Interviewer: The starting design is an antibody Fv against the SWIRM domain of Arabidopsis thaliana lysine-specific histone demethylase 1 homolog 2.

Target: EKETETEALIALSVGFPIDELLEEEIRAGVVRELGGKEQNDYIVVRNHIVARWRGNVGIWLLKDQIRETVSSDFEHLISAAYDFLLFNGYINFGVSPLFAPY

Starting design: VH: EVQLVQSGAEVKKPGASVKVSCKASGYSFADSVIHWVRQAPGQGLEWIGYILSYTGDKTYRRKFQGRVTMTADTSTSTVYMELSSLRSEDTAVYYCARAGVRPGLMNTFFYWGQGTLVTVSS VL: DVQVTQSPSSLSASVGDRVTITCRSSQSLRNRFGKDQLSWYLHKPGKAPQLLIYEASTRASGVPDRFSGSGSGTDFTLTISSLQPEDFATYYCQQGYHLPNTFGQGTKVEIK

Folding the sequences together gives this model.
Amino acid sequence: EKETETEALIALSVGFPIDELLEEEIRAGVVRELGGKEQNDYIVVRNHIVARWRGNVGIWLLKDQIRETVSSDFEHLISAAYDFLLFNGYINFGVSPLFAPY
Amino acid sequence: EVQLVQSGAEVKKPGASVKVSCKASGYSFADSVIHWVRQAPGQGLEWIGYILSYTGDKTYRRKFQGRVTMTADTSTSTVYMELSSLRSEDTAVYYCARAGVRPGLMNTFFYWGQGTLVTVSS
Amino acid sequence: DVQVTQSPSSLSASVGDRVTITCRSSQSLRNRFGKDQLSWYLHKPGKAPQLLIYEASTRASGVPDRFSGSGSGTDFTLTISSLQPEDFATYYCQQGYHLPNTFGQGTKVEIK
Repeated sequence: EKETETEALIALSVGFPIDELLEEEIRAGVVRELGGKEQNDYIVVRNHIVARWRGNVGIWLLKDQIRETVSSDFEHLISAAYDFLLFNGYINFGVSPLFAPY
Repeated sequence: EVQLVQSGAEVKKPGASVKVSCKASGYSFADSVIHWVRQAPGQGLEWIGYILSYTGDKTYRRKFQGRVTMTADTSTSTVYMELSSLRSEDTAVYYCARAGVRPGLMNTFFYWGQGTLVTVSS
Repeated sequence: DVQVTQSPSSLSASVGDRVTITCRSSQSLRNRFGKDQLSWYLHKPGKAPQLLIYEASTRASGVPDRFSGSGSGTDFTLTISSLQPEDFATYYCQQGYHLPNTFGQGTKVEIK
């Protein structure tokens, strides 16, 4: 809970609104229905990924690393958030996959 | 020059699996985003999924989840797509394609393999 | 899933004709970089698809300048200004902004 709040503040510092989707996230269809539990859970996962990236810049962030710290019940949200962030340059931009952990 | 060379045609029975290979040359394999797309006879193009060749991170289209597995072998610069529990409607030409490497271009297919015909018949 | 719909499904044309194909997306394809993630491909039987246009209007390397793309947001057009014999093929639009990636149904350009 405190970790979730900290991660939300980190995500805010790089342009993600508190408890809301970006317009680009809405257009990309990262969740099936707006304004419900799925959206809220997506935002927690998205903020976690952003915070993980910010906390370890210069190292490629793997989708498997997110799976290690997020419930498997959220697998579809992990994929939705990670792919959105990767393809739109919010994470891993400027880092070679050769600098991945493992 | 960029080349994607795929394995040869396959004939399979329903219920079997097929594994198609896609060998890359002429570009860095490590930063490649490889997509798989198929075309059934008389049909349009259908996206299957992608794999990041170096890290193995992947996403599959929902209808293939549970039947498709994509893998990469960095030592041979080759990606693989395996489709299991084959049905007659899986008969198609399967293409690998290399996307752009920058944000915004990772879902644009700049280079294509020659295609691999997979025929599923009893 | 975001649908992209091409029109027409087929057309007949002569060498030298101007050909126009449209593609309509059910959702906006504009990304955070101000680019529309809409691509056009040429596909001949027995050959791999060939990228013609990406980002709605950018011609891929080696593609003749008779091919042009236009449009934004949800409505896009591929134009062939003067059809050549090698241009008789099936053309596909593809959106790359929303997963899953989806293709239009195709437009077959046939000799008249």

How does it sit?

Designer: All structures and binding outcomes here are computed, not measured in an assay. H: and L: mark the binder's heavy and light chains, each numbered sequentially, and target residues have no prefix.

At the centre, H:Y50, H:M106, H:N107 and L:L99 surround F87 on a target helix, and H:Y50 and H:T59 hydrogen-bond to nearby D83. CDR-H2 also reaches K63 and the loop residues W60, L62, P97 and L98. The light chain covers E24, R27 and A28 on another helix, along with N88 and Y90.

Interviewer: In L:S28Y/L:Y97R, the original serine grazes R27, while the original tyrosine lies against R27 and A28 and hydrogen-bonds to the E24 backbone. Is this variant worth synthesizing for tighter binding?

Designer: Probably not; predicted binding looks unchanged. L:Y28 rests on R27, and L:R97 forms a salt bridge with E24 and a hydrogen bond to N88. These may only repay the lost packing at L:97. The starting design remains the current lead.

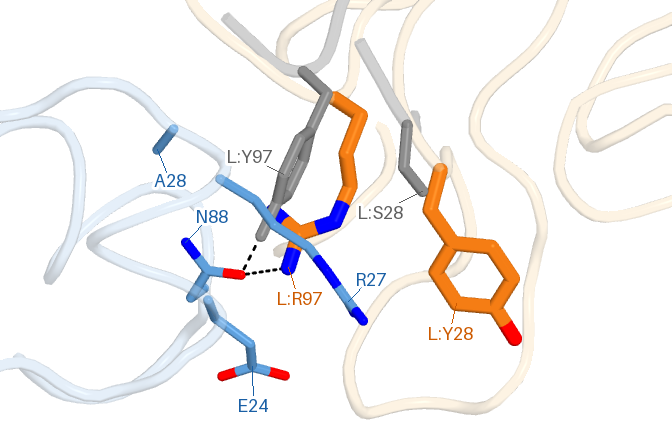
L:S28Y/L:Y97R near E24, R27, A28 and N88, with old side chains gray, new ones orange and target residues blue. The close-ups each come from a single predicted structure, whose polar contacts are dashed; the description keeps to bonds found in a majority of the models.

Interviewer: H:V101 in CDR-H3 has no steady contact with the target. True or false: H:V101F weakens binding.

Designer: False, it is predicted to bind more strongly. The phenylalanine reaches W60 and P97, and covering these nonpolar loop residues is a plausible source of the gain. This variant becomes the current lead.

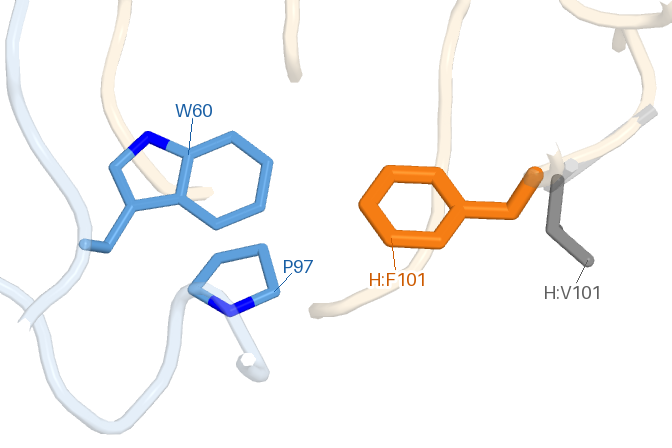
H:V101F with target residues W60 and P97.

Interviewer: H:K58 hydrogen-bonds to K63 through its backbone, and H:N107 touches F87. Does H:K58W/H:N107F hold the target more firmly than the current lead?

Designer: No, far less firmly in the prediction. The tryptophan keeps the backbone bond and adds R67 and E75, and the phenylalanine still meets F87. However, light-chain hydrogen bonds to E24 and R27 disappear, as does the contact of H:A30 with L98. The added bulk may shift how the Fv sits, though neither substitution can be blamed alone.

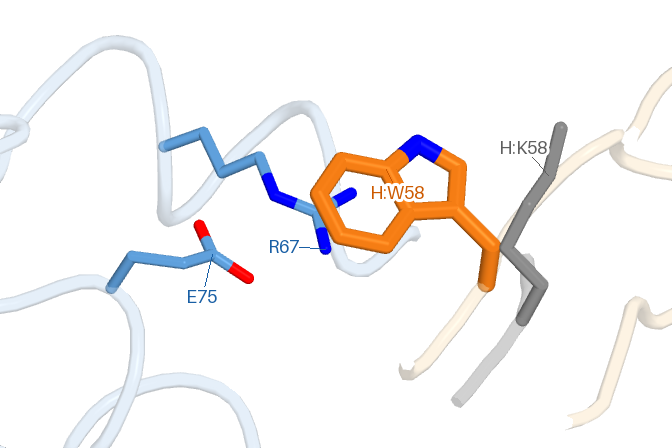
H:K58W with target residues R67 and E75.

Interviewer: H:N107L/L:Y97F replaces that same asparagine beside F87 and removes the hydroxyl from the tyrosine that bonds to the E24 backbone. Is it worth making?

Designer: Yes, likely worth it: predicted binding improves, making this the current lead. H:L107 sits against F87, and L:F97 against E24, R27 and A28. L:Q27 and L:S28 settle onto R27, while L:H98 leaves R27 and touches F84. Better packing may outweigh the lost hydrogen bonds, but I cannot divide the credit between the substitutions.

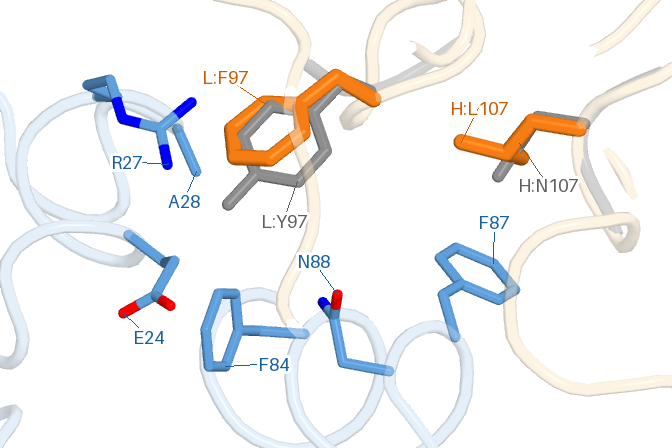
H:N107L/L:Y97F with target residues E24, R27, A28, F84, F87 and N88.

Interviewer: L:R30 bonds to R27 through its backbone, and L:H98 now touches A28, D83 and F84. True or false: L:R30L/L:H98A makes a weaker binder.

Designer: False, it is predicted to be slightly stronger and becomes the current lead. The leucine keeps the backbone bond, and the alanine touches only A28. Removing a positive charge near R27 or a bulky ring near D83 could help, but no new contact explains the gain.

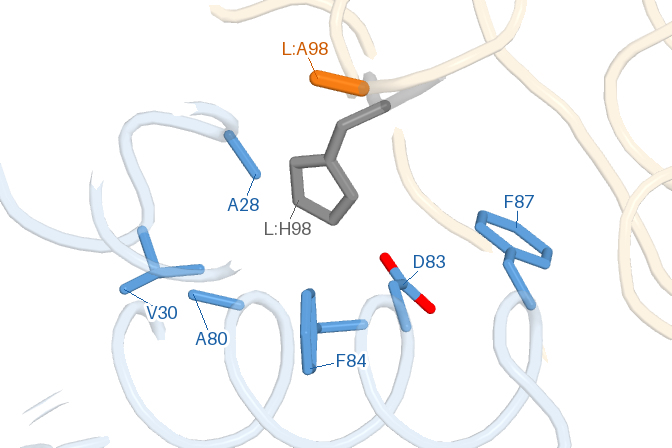
L:H98A with target residues A28, V30, A80, D83, F84 and F87.

Interviewer: H:D31 only brushes S96 and P97, while H:P103 rests on G89 and F93. Does H:D31E/H:P103G give a firmer hold?

Designer: No, the modelled hold is about as firm, so the current lead stays. The glutamate remains peripheral and the glycine loses the proline's packing. Meanwhile L:R32 bonds to the G89 backbone and L:F33 meets F93, so the light chain may be compensating.

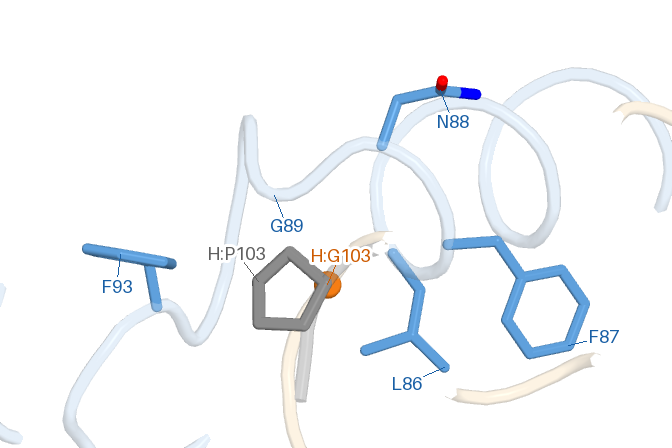
H:P103G with target residues L86, F87, N88, G89 and F93.

Interviewer: H:F101 lies on W60 and P97, and L:S28 meets R27 through packing and a backbone hydrogen bond. Would H:F101Y/L:S28D be worth synthesizing?

Designer: Probably not; computed binding is about the same. Both new residues keep those contacts, and the aspartate adds a salt bridge to R27. Such bridges often gain little, because both charges give up favorable interactions with water, and that may apply here.

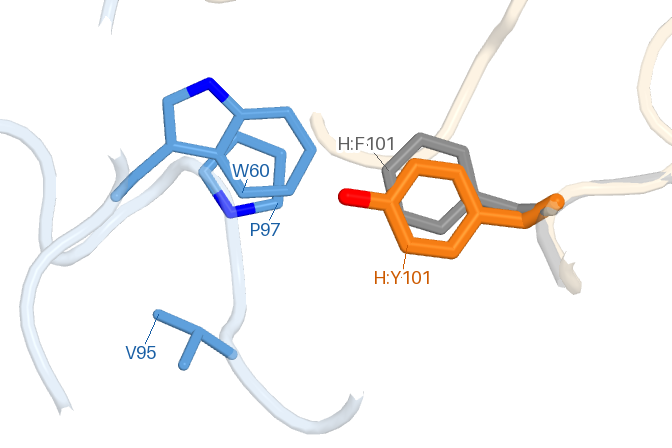
H:F101Y with target residues W60, V95 and P97.

Interviewer: H:M106 contacts L86 and F87, and L:L99 contacts D83 and F87. True or false: H:M106Y/L:L99V weakens binding.

Designer: False; predicted binding barely shifts. The tyrosine covers the same pair as the methionine, and the shorter valine keeps F87 but loses D83, which H:T59 now presses against. The patch seems to accept different shapes while it stays covered.

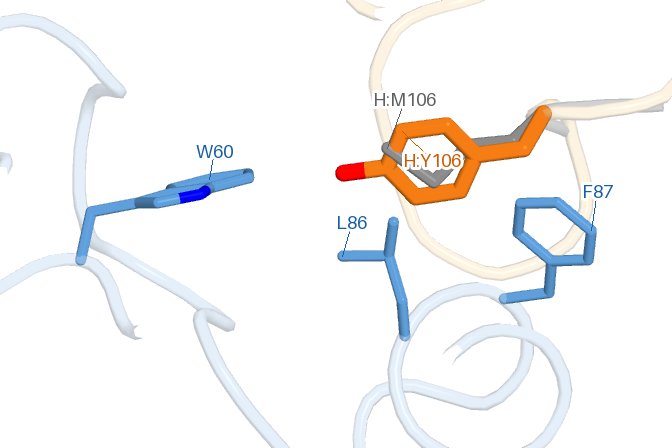
H:M106Y with target residues W60, L86 and F87.

Interviewer: H:L107 leans on F87 and L:A98 on A28. I'm curious whether H:L107K/L:A98G leaves the target more firmly bound.

Designer: No, it is expected to be held just as firmly. The lysine still meets F87, probably through the hydrocarbon part of its side chain, and the glycine hardly reaches A28. Neither position appears to need its exact side chain.

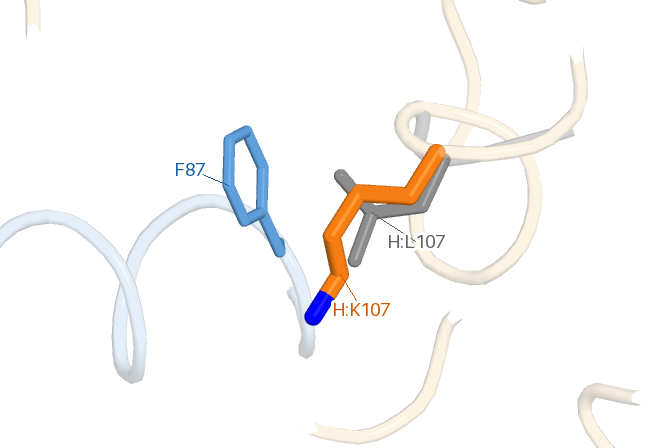
H:L107K with target residue F87.

Interviewer: H:G104 makes a backbone-to-backbone hydrogen bond with F87. L:R32 lies against N88 and Y90, bonding to Y90 and the N88 backbone. Is H:G104V/L:R32H worth making?

Designer: No, it is predicted to bind worse. The histidine keeps the arginine's partners and adds E24, but the valine loses the bond to F87, and L:F33 comes off N88. A branched residue may disturb the CDR-H3 backbone, or the histidine may rearrange CDR-L1; this pair cannot separate the two.

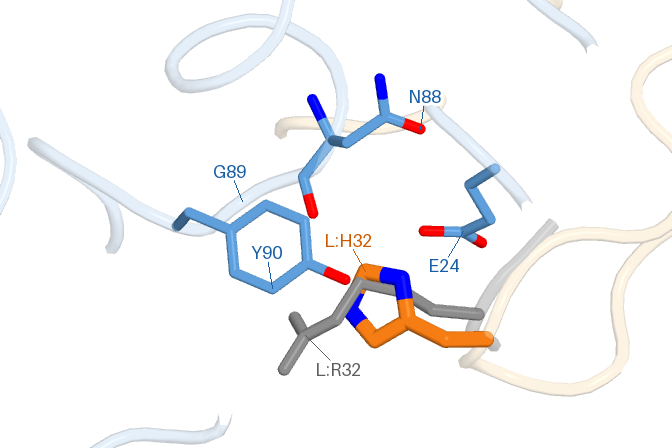
L:R32H with target residues E24, N88, G89 and Y90.

Interviewer: H:T59 in CDR-H2 hydrogen-bonds to both K63 and D83. True or false: H:T59Y makes a weaker binder.

Designer: True, predicted binding weakens. The tyrosine loses both bonds and only skims S79 and D83, and H:D57 lets go of K63. New contacts from H:D31 and H:L52 do not make up for it. Threonine probably places its hydroxyl just where the two charged residues can use it, whereas tyrosine carries it too far out.

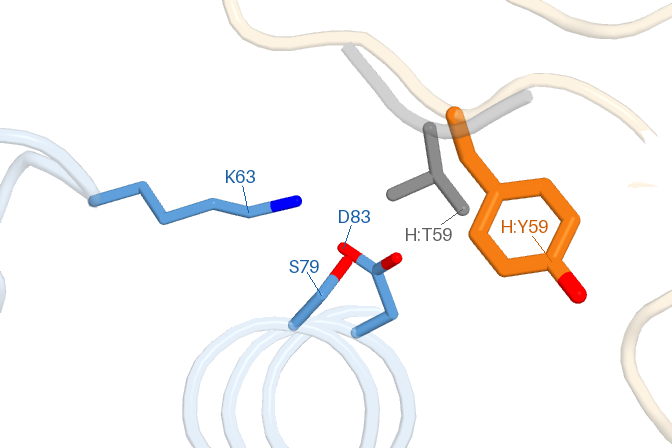
H:T59Y with target residues K63, S79 and D83.

Interviewer: H:Y54 covers P97 and L98, and H:F101 covers W60 and P97. Does H:Y54K/H:F101N bind more firmly?

Designer: No, about as firmly in the prediction. The lysine keeps the tyrosine's contacts, the asparagine has no stable partner, and H:D31 gains a hydrogen bond to S96. Given the earlier benefit of H:F101, the contacts do not readily explain this. The lysine or the new bond may compensate.

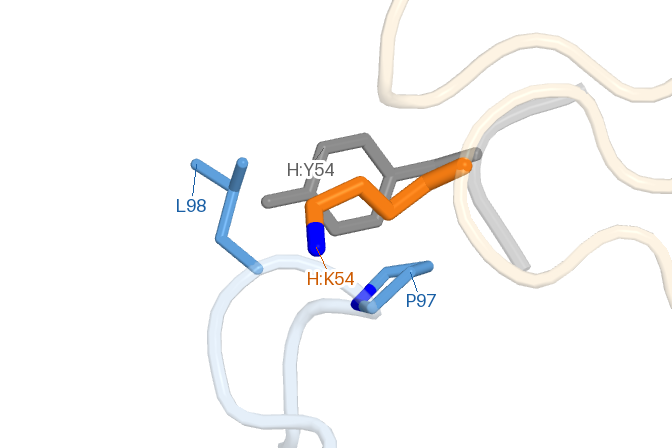
H:Y54K with target residues P97 and L98.

Interviewer: L:S28 sits against R27 and bonds to it through its backbone. Is L:S28E alone worth synthesizing?

Designer: Probably not; modelled binding looks unchanged. The glutamate keeps both contacts without forming a salt bridge. Since the hydrogen bond comes from the backbone, the side chain probably matters little, consistent with the tyrosine and aspartate variants.

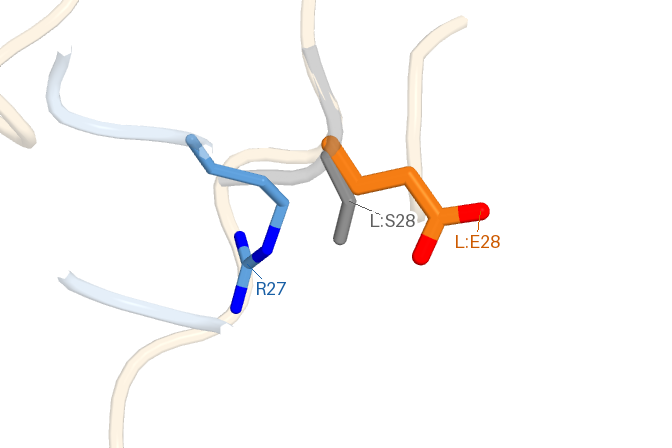
L:S28E with target residue R27.

Interviewer: H:K58 and H:G104 use their backbones to bond to K63 and F87, respectively. True or false: H:K58S/H:G104T weakens binding.

Designer: False; computed binding hardly moves. The serine keeps its bond, while the threonine loses the one to F87. New packing of H:L52 on L86 and H:P103 on N88 may offset that. Losing this bond is therefore unlikely to be the whole explanation for H:G104V/L:R32H.

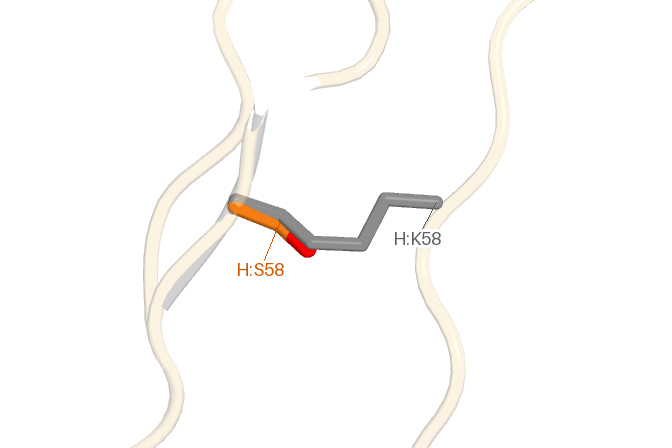
H:K58S, with no target residue close enough to be drawn.

Interviewer: H:M106 touches L86 and F87, and L:F97 spans E24, R27 and A28. Is the target held more firmly with H:M106L/L:F97H?

Designer: No, far less firmly, according to the prediction. The leucine retains only F87 and the histidine only A28, while H:T55 and H:F101 both lose W60. Thinner packing on both helices at once is a likely cause, though each substitution's share is unknown.

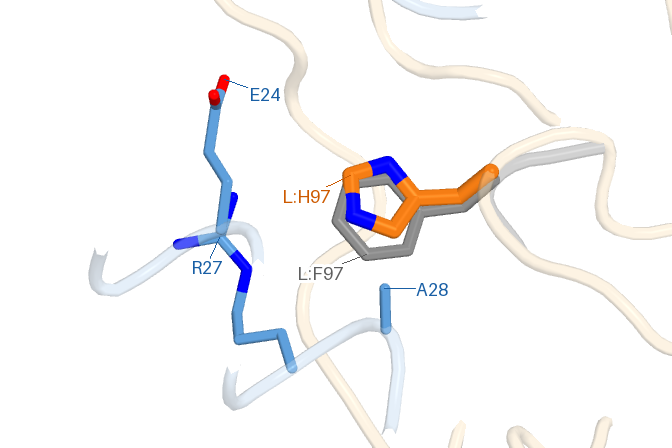
L:F97H with target residues E24, R27 and A28.

Interviewer: H:S32 has no lasting target contact, and L:L30 bonds to R27 through its backbone. Is H:S32D/L:L30R worth making?

Designer: Probably not; predicted binding stays level. The aspartate finds no partner, the arginine keeps the backbone bond, and H:P103 slips off F93. Restoring arginine at no evident cost hints that the slight gain from L:R30L/L:H98A owes more to the alanine, though nothing isolates it.

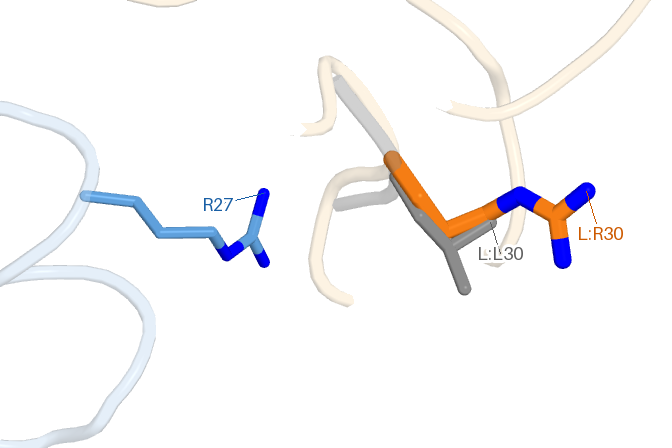
L:L30R with target residue R27.

Interviewer: H:F101 rests against W60 and P97. True or false: H:F101L makes a weaker binder.

Designer: False; expected binding barely changes. The leucine reaches both residues, which suggests that an aromatic ring is unnecessary for this contact. The current lead stays.

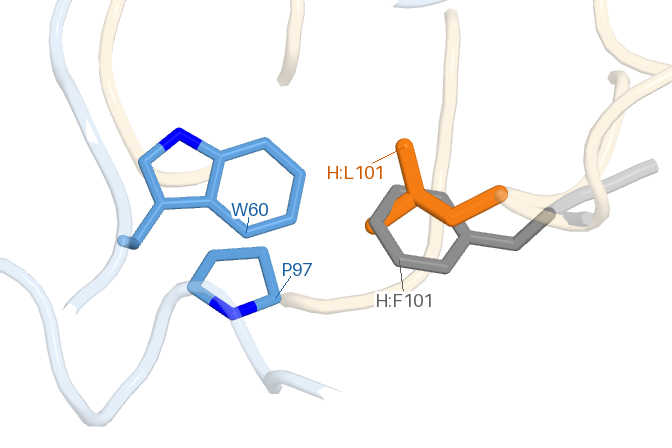
H:F101L with target residues W60 and P97.

Interviewer: Which design comes out best overall?

Designer: The one carrying H:V101F/H:N107L/L:R30L/L:Y97F/L:H98A. It is predicted to bind far better than the starting design, and its interface is modelled with confidence.

Final design: VH: EVQLVQSGAEVKKPGASVKVSCKASGYSFADSVIHWVRQAPGQGLEWIGYILSYTGDKTYRRKFQGRVTMTADTSTSTVYMELSSLRSEDTAVYYCARAGFRPGLMLTFFYWGQGTLVTVSS VL: DVQVTQSPSSLSASVGDRVTITCRSSQSLLNRFGKDQLSWYLHKPGKAPQLLIYEASTRASGVPDRFSGSGSGTDFTLTISSLQPEDFATYYCQQGFALPNTFGQGTKVEIK

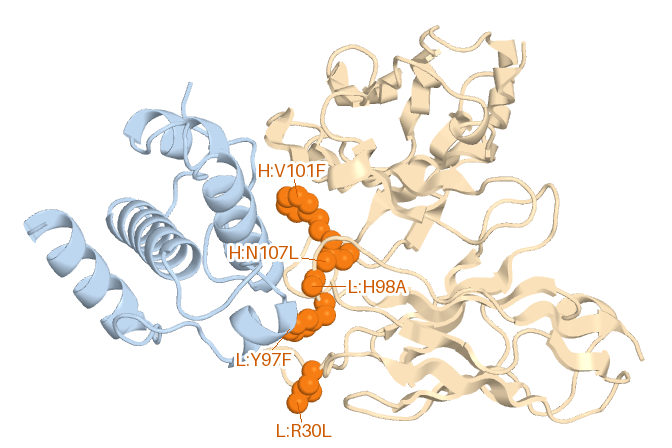
The whole final complex, with the target pale blue, the binder pale orange and side chains that differ from the start as orange spheres.

Interviewer: What does this target want from a binder?

Designer: The predictions favor nonpolar cover over L86 and F87, with well-placed hydrogen bonds beside it. H:Y50, H:M106, H:L107 and L:L99 enclose F87, and H:106 seems best filled by a residue that also reaches L86, such as methionine or tyrosine. H:Y50 bonds to D83, and the short, hydroxyl-bearing H:T59 links D83 with K63.

On the flanks, they favor phenylalanine at L:97 across E24, R27 and A28, with a small neighbor at L:98, and retain L:R32 against N88 and Y90. At H:101, phenylalanine, tyrosine or leucine reaches W60 and P97, although asparagine is tolerated alongside H:Y54K. Changing the charge at L:28 or L:30, which bond to R27 through their backbones, offers little.

They disfavor tyrosine at H:59 and three pairs: the bulky H:K58W/H:N107F, the contact-thinning H:M106L/L:F97H, and H:G104V/L:R32H. Each of these gains a contact somewhere yet is predicted to bind worse, so a new contact has to be weighed against what the rest of the interface gives up.